# Mutating a nanobody against a BMC domain-containing protein

The target was a BMC domain-containing protein from Bacillota.

Target sequence: MTYKGALGLIETIGLSPAAAALDAATKTADVTCIGVEKVIGVGKVVSITINLAGDVSAVQAAVESGVNAANLVGTVVSSRVIPRPHSDVEKLISMFDKSKVEKKDEEKIEESKEKKEVKKSKK

Starting nanobody, numbered sequentially along the chain: QVQLVESGGGMVQPGGSLRLSCAASGFFFSFSALSWVRRAPGKGPEWVSTIYGYRGPPSYADSVKGRFTISRDNAKNTLYLQMNSLKPEDTALYYCARFYISYSGDLGVHWGQGTQVTVSS

Predicted starting complex, target first:
């Protein structure tokens, strides 16, 4: 499993414009939804950020189409396209190791015995 | 707070079947990309499968294609891995994982604690 080249973020106020953005974006280009995040800002404003992945040109087209569709239903707060040089499989494996290095849970028991290398990489 | 809790592991004979579950909370489960990763004794982690929350087919590592099926139940916020035709090589600790994007735009991952699968005669 790999997404190639870019992440697209579209932040809307409320879930309805986020759904419109996601639908339009995925119909316009070969992108995949990684997830959706809810953010509560100052003054209790709730925003929803959809996260898209794909190659750079696909993500650019998807974000443009998603923003346009979301603005017909509600409000887009922001959008951006972020280049990514690593495959998600490589990143997933890397994040697994970092999670274990930051592990309070692993130190409960001597099960793994990986104490030397893990501590060096954490810092 | 994101939580991922795996269950359903156990001992099974070669050729047998097992279904793993991952109970999830603290995020929009229905829209999230979710993965299974396994770690065999003495080996590094190995990606197994990913399912997306919105459109797109699930994907599988070559070593499990045709034998494993990833699925999700959005009403129960639960991710599944149906494992058929199990082999001793499938013996590992199986983790579920959730991708997210941090405020800075970096890809991040939340992990569960893992559930043990042991395939032996």
């Amino acid at each position: 499993m790999t997404y190639k080249g870019a992440l697209g973020l579209i932040e809307t106020i409320g879930l309805s414009p986020a759904a419109a953005a996601l639908d339009a974006a995925t119909k316009t280009a070969d992108v995949t939804c990684i997830g959706v995040e809810k953010v509560i800002g100052v003054g209790k404003v709730v925003s929803i950020t959809i996260n898209l992945a794909g190659d750079v040109s696909a993500v650019q087209a998807a974000v443009e189409s998603g923003v346009n569709a979301a603005n017909l239903v509600g409000t887009v707060v922001s959008s951006r396209v972020i280049p990514r040089p690593h495959s998600d499989v490589e990143k997933l494996i890397s994040m697994f190791d970092k999670s274990k290095v930051e592990k309070k849970d692993e130190e409960k028991i001597e099960e793994s015995k990986e104490k030397k290398e893990v501590k060096k990489s954490k810092k | 707070q994101v939580q991922l809790v795996e269950s359903g592991g156990g001992m099974v004979q070669p050729g047998g079947s097992l279904r793993l579950s991952c109970a999830a909370s603290g995020f929009f489960f229905s829209f999230s990309a979710l993965s299974w990763v396994r770690r065999a004794p003495g080996k590094g982690p190995e990606w197994v499968s990913t399912i997306y929350g919105y459109r797109g087919p699930p994907s599988y590592a070559d070593s499990v294609k045709g034998r494993f099926t990833i699925s999700r139940d959005n009403a129960k916020n639960t991710l599944y891995l149906q494992m058929n035709s199990l082999k001793p090589e499938d013996t590992a600790l199986y983790y579920c994982a959730r991708f997210y994007i941090s405020y800075s735009g970096d890809l991040g991952v939340h992990w569960g604690q893992g559930t043990q699968v042991t395939v032996s005669s």

All structures and outcomes here were predicted by computer, and none was tested experimentally.

## Mutant 1: F28D/Y54F

Following F28D/Y54F, the nanobody was predicted to bind about as tightly as the starting sequence, which remained the working design. In CDR1, F28 had lain against target V36, K38 and I48. Aspartate kept the V36 contact and formed a salt bridge with K38, exchanging hydrophobic surface for a charge pair. In CDR2, F54 still met target L22 and T26 but lacked the hydroxyl for hydrogen bonding to target D23.

The nanobody also shifted. Its R55 paired with target D23 but approached the like-charged target K27, and framework residues V37, R39 and W47 lost contact with target L92, F96 and V89, respectively. Gains and losses may have cancelled.

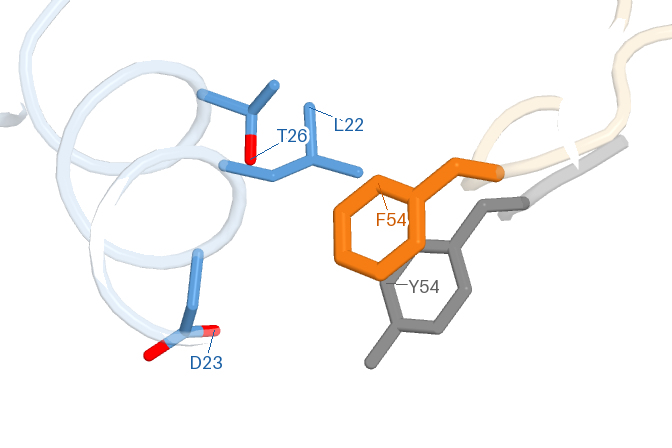
Y54F beside target L22, D23 and T26, with the old binder laid onto the new pose (old side chain gray, new one orange, target residues blue). Throughout, dashed lines are the polar contacts of just the one model drawn; the text follows the consensus of the predictions, so the two can differ.

## Mutant 2: T50H/Y52F/Y54W

The modelled interface after T50H/Y52F/Y54W was plausibly less stable, and the mutant was set aside. Within CDR2, T50 had made no consistent contact, Y52 had rested against target M1 and T32, and Y54 had hydrogen-bonded to target D23. The mutant could not be placed reliably, so its contacts were unknown. Losing both hydroxyls, or adding bulk at 50 and 54, may have spoiled the fit.

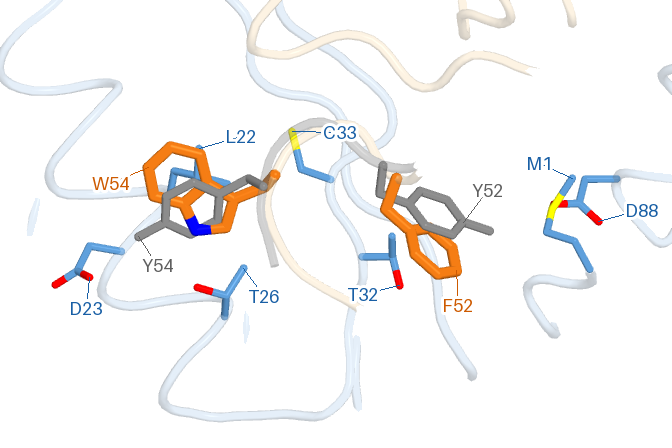
Y52F and Y54W overlaid on the earlier pose, near target M1, L22, D23, T26, T32, C33 and D88.

## Mutant 3: R55G/S104D

Predicted binding after R55G/S104D was worse than that of the working design, which was kept. R55 had leaned on target T26, while S104 in CDR3 had formed a backbone hydrogen bond with target R80. Glycine removes the side chain and can loosen a loop, and aspartate adds negative charge. With no dependable model of the complex, neither could be singled out.

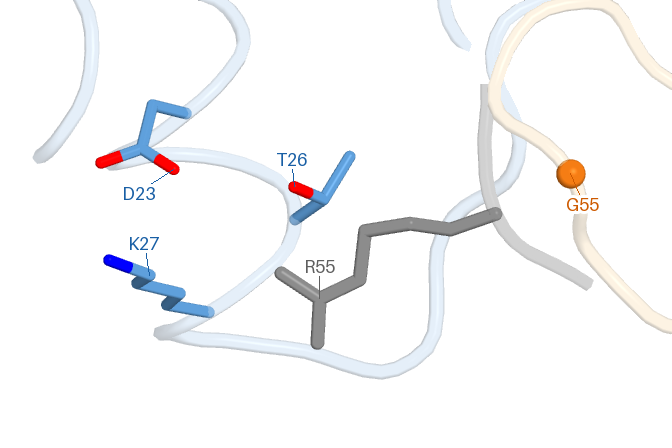
R55G overlaid on the earlier pose, near target D23, T26 and K27.

## Mutant 4: S32F/S59M/L107N

S32F/S59M/L107N gave a worse predicted binder and was dropped. S32 had only grazed target I34 and G35, S59 had met target M1, and L107 had lain along target K91. The new binding geometry was uncertain. Phenylalanine may have crowded the target strand, or polar asparagine may have been a poor partner for the hydrocarbon stem of the lysine.

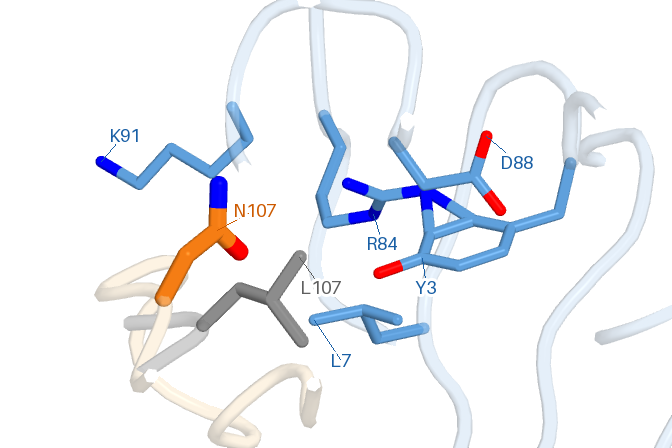
L107N overlaid on the earlier pose, near target Y3, L7, R84, D88 and K91.

## Mutant 5: F31I/I101L

Following F31I/I101L, the nanobody was expected to bind less tightly, so neither mutation was kept. F31 had covered target L22 and V36, and I101 had sat against target strand residues L7, L9 and N51. No trustworthy arrangement emerged for the mutant. Both replacements were hydrophobic, suggesting that shape also mattered at one or both sites: the first removed a flat ring, and the second moved a branch point.

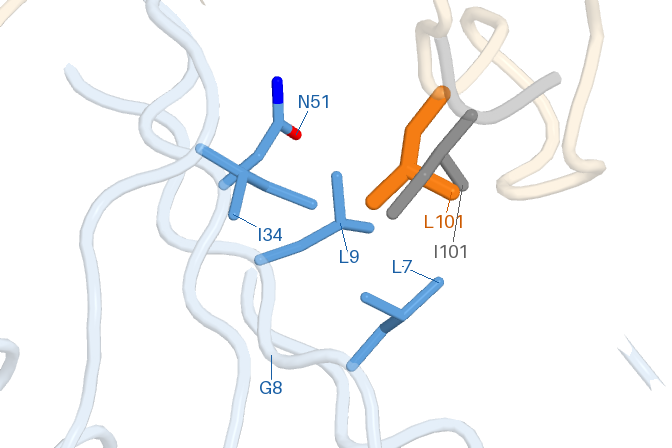
I101L beside target L7, G8, L9, I34 and N51.

## Mutant 6: Y54N/S59G

The computed interface after Y54N/S59G was plausibly less stable, and the working design stood. The mutant's position on the target was unresolved. Asparagine can form hydrogen bonds, but was probably too short to cover target L22 and T26 while reaching D23, as tyrosine had. S59G also removed the side chain beside target M1.

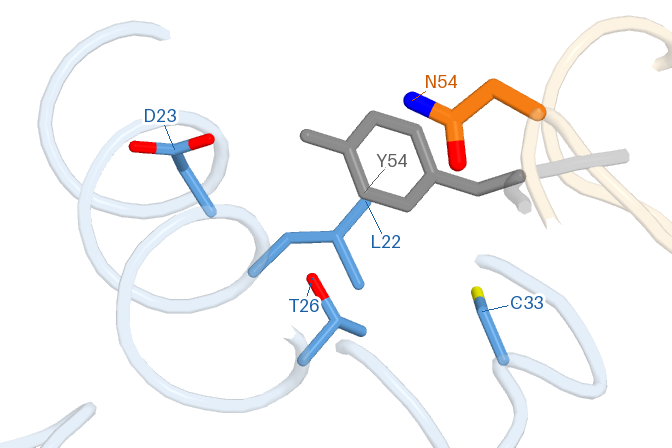
Y54N overlaid on the earlier pose, near target L22, D23, T26 and C33.

## Mutant 7: R98L/S104W

Binding after R98L/S104W was predicted to be worse than that of the working design, and the pair was discarded. R98 had formed a salt bridge with target E37, which leucine cannot do. Tryptophan added a large ring where S104 had approached target R80. Either could have been costly, but the complex was too uncertain to show how.

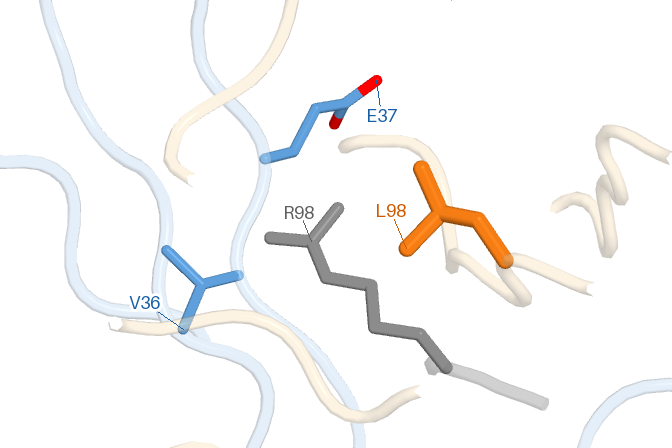
R98L beside target V36 and E37.

## Mutant 8: F31L/I101L/V109A

F31L/I101L/V109A made a worse binder in the prediction and was not retained. Besides reshaping the hydrophobic side chains at 31 and 101, it shortened V109, which had touched L92 and M95 on a target helix. Poorer nonpolar packing was a reasonable inference, although the new contacts could not be established.

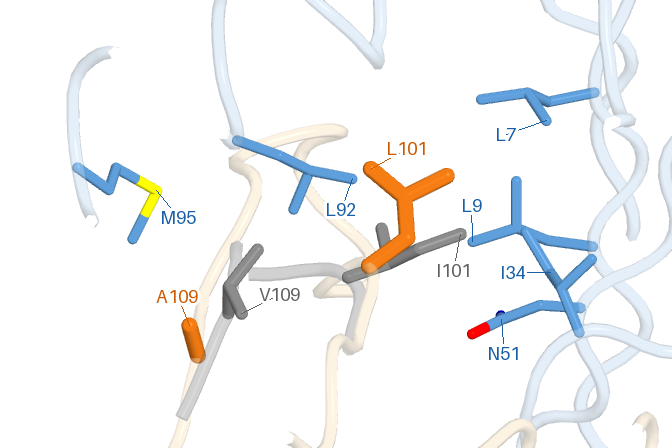
I101L and V109A with target L7, L9, I34, N51, L92 and M95.

## Mutant 9: F31L/V109A

Following F31L/V109A, the nanobody was predicted to bind less tightly, leaving the working design unchanged. Again there was no reliable placement. The pair was therefore unfavorable even without I101L, perhaps because smaller side chains left gaps at target L22 and V36, at target L92 and M95, or at both.

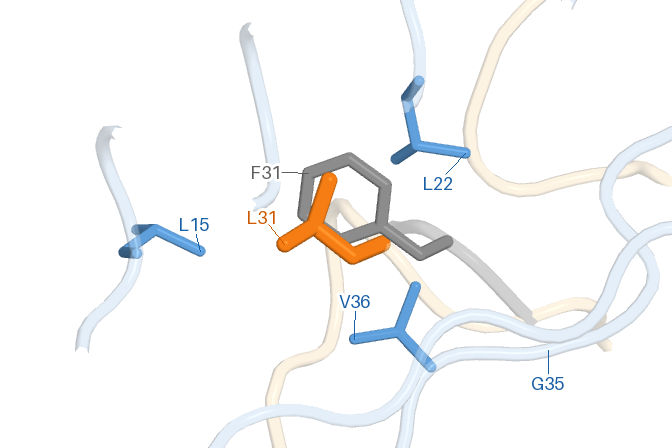
F31L beside target L15, L22, G35 and V36.

## Mutant 10: F99L/G108S

The modelled interface after F99L/G108S was plausibly more stable, and this mutant became the working design. F99 had touched target I34 and L92, whereas leucine lay against target D88 and L92. Position 108 only brushed target M95, before and after. Elsewhere, R55 gained contact with target K27, and S104 lost its hydrogen bond to target R80. Leucine may have fitted the helical surface better than the rigid ring, but its effect was not separated from that of G108S.

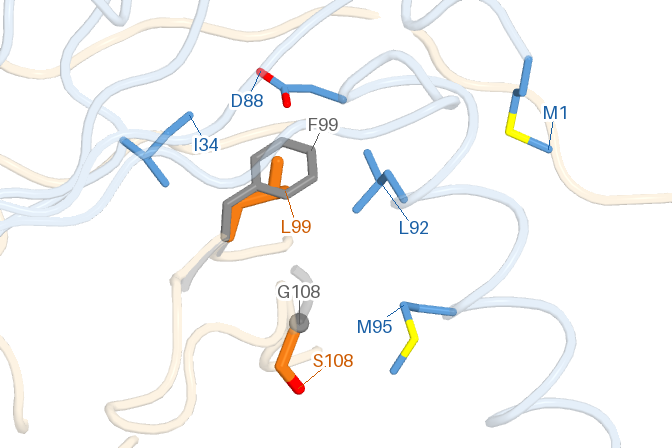
F99L and G108S with target M1, I34, D88, L92 and M95.

## Mutant 11: Y54L/L107K

Predicted binding after Y54L/L107K was far worse than that of the working design, and both mutations were rejected. Y54 had nestled among target L22, D23, T26 and C33, hydrogen-bonding to D23. Leucine offered neither ring nor hydroxyl. Lysine at 107 may also have been repelled by target K91, the former leucine's partner, although no credible bound structure was available to confirm this.

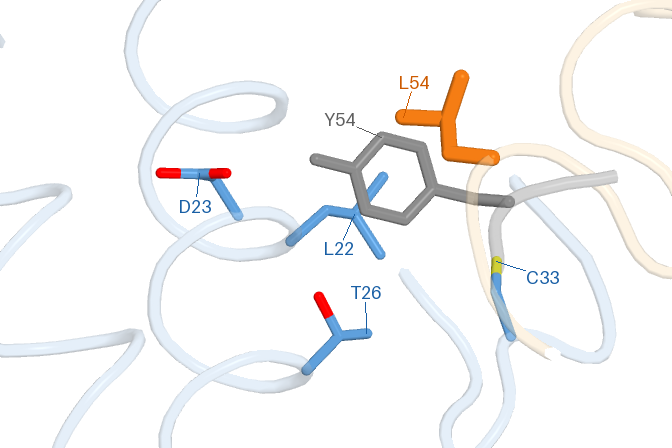
Y54L beside target L22, D23, T26 and C33.

## Mutant 12: F28L/S30G/G105D

F28L/S30G/G105D gave a better predicted binder, and all three mutations were carried forward. G105 had only skimmed target L7, R80 and I82. Aspartate settled against the latter two and formed a salt bridge with R80. L28 kept the contact with target V36 but gave up those with E37 and K38, while position 30 made no lasting contact in either form. The charge pair was the likeliest source of the gain, though it was not tested alone.

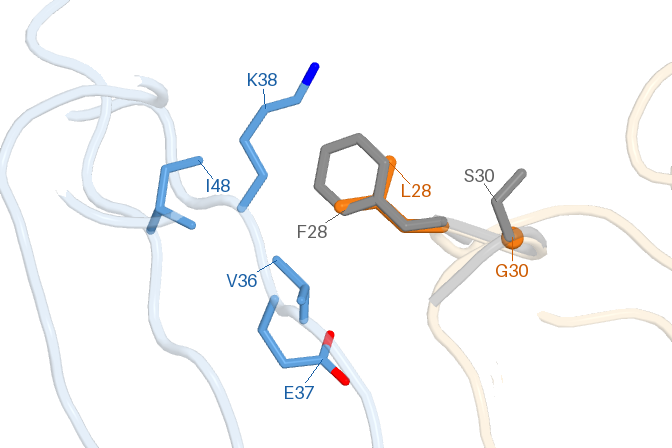
F28L and S30G with target V36, E37, K38 and I48.

## Mutant 13: L99V/I101W

Following L99V/I101W, the nanobody was expected to bind far less tightly, and the mutant was abandoned. V99 still reached target L92. W101 touched target L7 and made a backbone hydrogen bond with N51, but lost isoleucine's packing against L9 and N51.

The nanobody moved, perhaps to accommodate the large ring. Its V37, Y100 and Y103 gained contacts with target F96, E37 and L9, respectively. These apparently did not compensate for losing the hydrogen bond from Y52 to target D88 and the salt bridge from D105 to target R80.

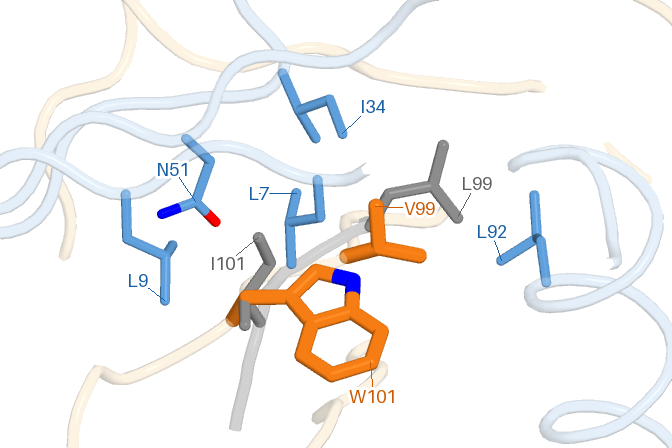
I101W and L99V with target L7, L9, I34, N51 and L92.

## Mutant 14: P57G/I101V

The computed interface after P57G/I101V was plausibly more stable, making this the working design. Valine, one carbon smaller than isoleucine, still met target L7, L9 and N51. Neither proline nor glycine at 57 consistently touched the target. The contacts therefore did not explain the gain.

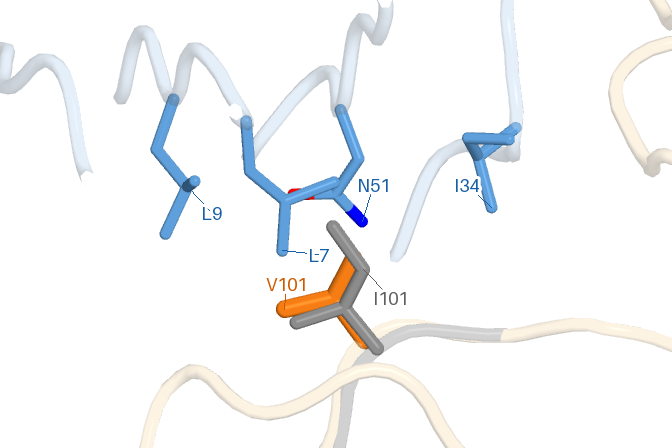
I101V beside target L7, L9, I34 and N51.

## Mutant 15: A33M/R98Y

Binding after A33M/R98Y was computed to be far worse than that of the working design, which stayed in place. M33 preserved alanine's packing and backbone hydrogen bond with target I34 and also reached target D88. Y98 made only glancing contact with target E37, where arginine had formed a salt bridge. In addition, F31 lost its backbone hydrogen bond and packing with target G35, and P45 parted from target D97. As in mutant 7, removing the charge at 98 was a plausible but unisolated cause.

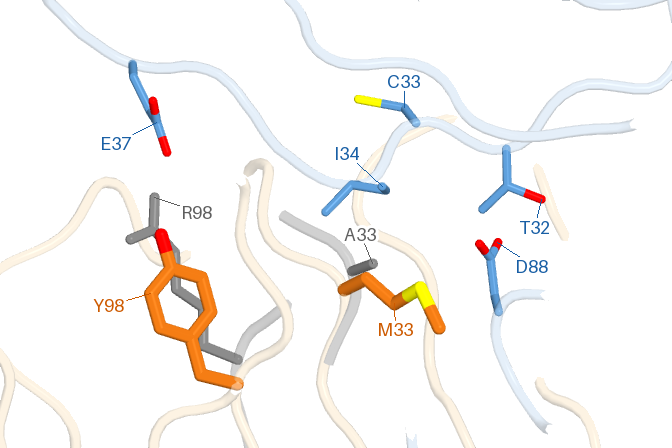
A33M and R98Y with target T32, C33, I34, E37 and D88.

## Mutant 16: Y52H/G53E

Y52H/G53E produced a far worse predicted binder and was discarded. Histidine stayed against target T32 but lost tyrosine's contact with target I34 and its hydrogen bond to D88. G53 had bonded backbone to backbone with target C33, whereas glutamate found no steady partner. Neighboring Y54 also lost hold of target D23. Glycine may have allowed a close approach to the strand that a larger residue prevented.

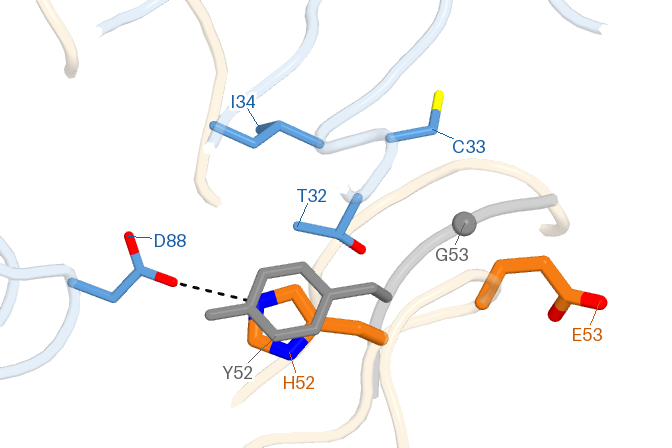
Y52H and G53E with target T32, C33, I34 and D88.

## Mutant 17: Y54F/V101I

Following Y54F/V101I, the nanobody was predicted to bind about as tightly as the working design, which was retained. F54 lost the hydrogen bond and contact with target D23, but kept target L22 and C33 and gained T26. I101 had the same partners as valine, and P45 lost contact with target D97. Together with mutant 1, this suggested that the ring at 54 mattered more than its hydroxyl.

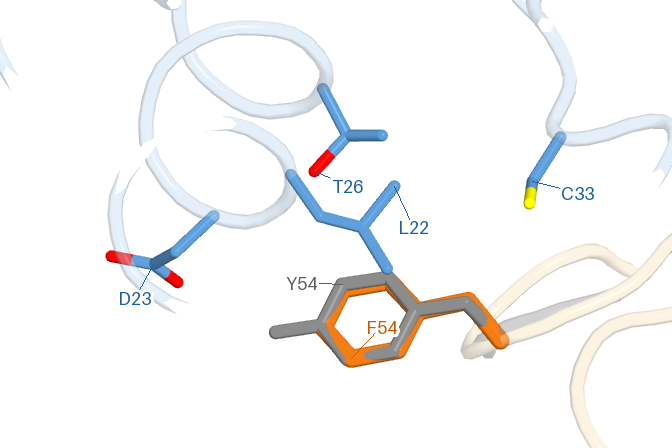
Y54F beside target L22, D23, T26 and C33.

## Mutant 18: L28M/L99E/S108I

The modelled interface after L28M/L99E/S108I was plausibly far less stable, and the mutant was rejected. M28 still met target V36, while I108 lost serine's faint contact with target M95. E99 touched target I34 in place of L92 and brought a negative charge close to target D88, making repulsion a likely contributor. F31 also separated from target G35, and Y52 from target I34. A new salt bridge from R39 to target D97 and a hydrogen bond from R55 to target T26 apparently could not offset these changes.

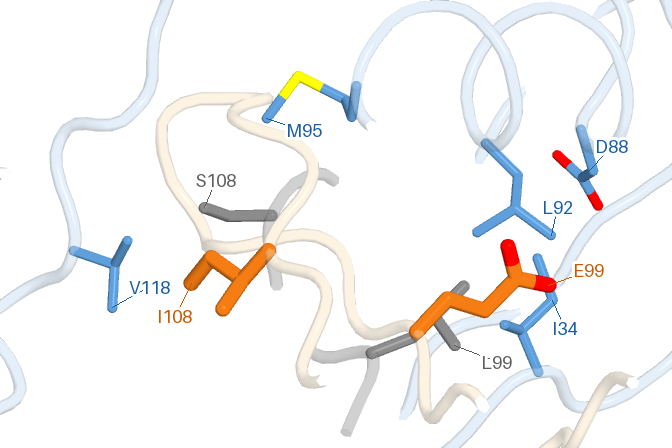
L99E and S108I with target I34, D88, L92, M95 and V118.

## The final design

The best design was mutant 14, which carried F28L/S30G/P57G/F99L/I101V/G105D/G108S. It was predicted to bind far better than the starting nanobody, with moderate confidence in the modelled interface.

Final sequence: QVQLVESGGGMVQPGGSLRLSCAASGFLFGFSALSWVRRAPGKGPEWVSTIYGYRGGPSYADSVKGRFTISRDNAKNTLYLQMNSLKPEDTALYYCARLYVSYSDDLSVHWGQGTQVTVSS

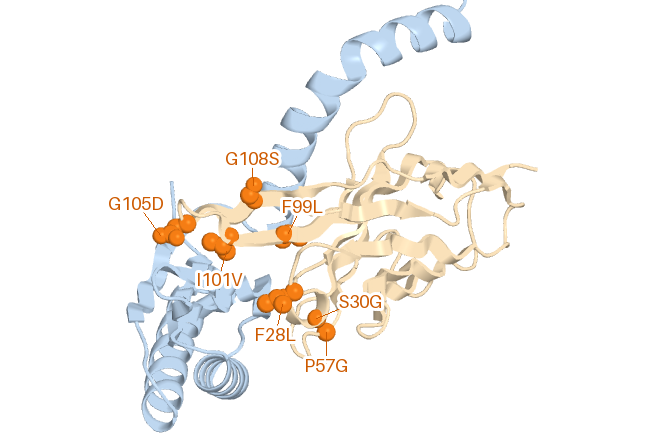
The final complex, with the target pale blue, the binder pale orange and the side chains that differ from the start as orange spheres.

## What the predictions favored

Along the target strand from C33 to G35, the predictions favored backbone pairing through nanobody F31, A33 and G53, with phenylalanine retained at 31 and small residues at the other two. Around it, they favored tyrosine at 52, reaching target D88, and tyrosine or phenylalanine at 54, against target L22.

The target's helical surface from V89 to F96 suited a largely hydrophobic cover, supplied by nanobody L99, L107 and V109 with framework V37, P45, W47, Y95 and W111. Target L7 and L9 suited a compact, β-branched valine or isoleucine at nanobody position 101. Nanobody R98, D105 and R55 complemented the charges of target E37, R80 and D23, respectively.

Because mutations were always combined, individual preferences remained inferences. The predictions argued against leucine or tryptophan at 101, an acidic residue at 99, polar or positive residues at 107, and removal of the arginine at 98, the glycine at 53 or the aromatic rings at 31 and 54.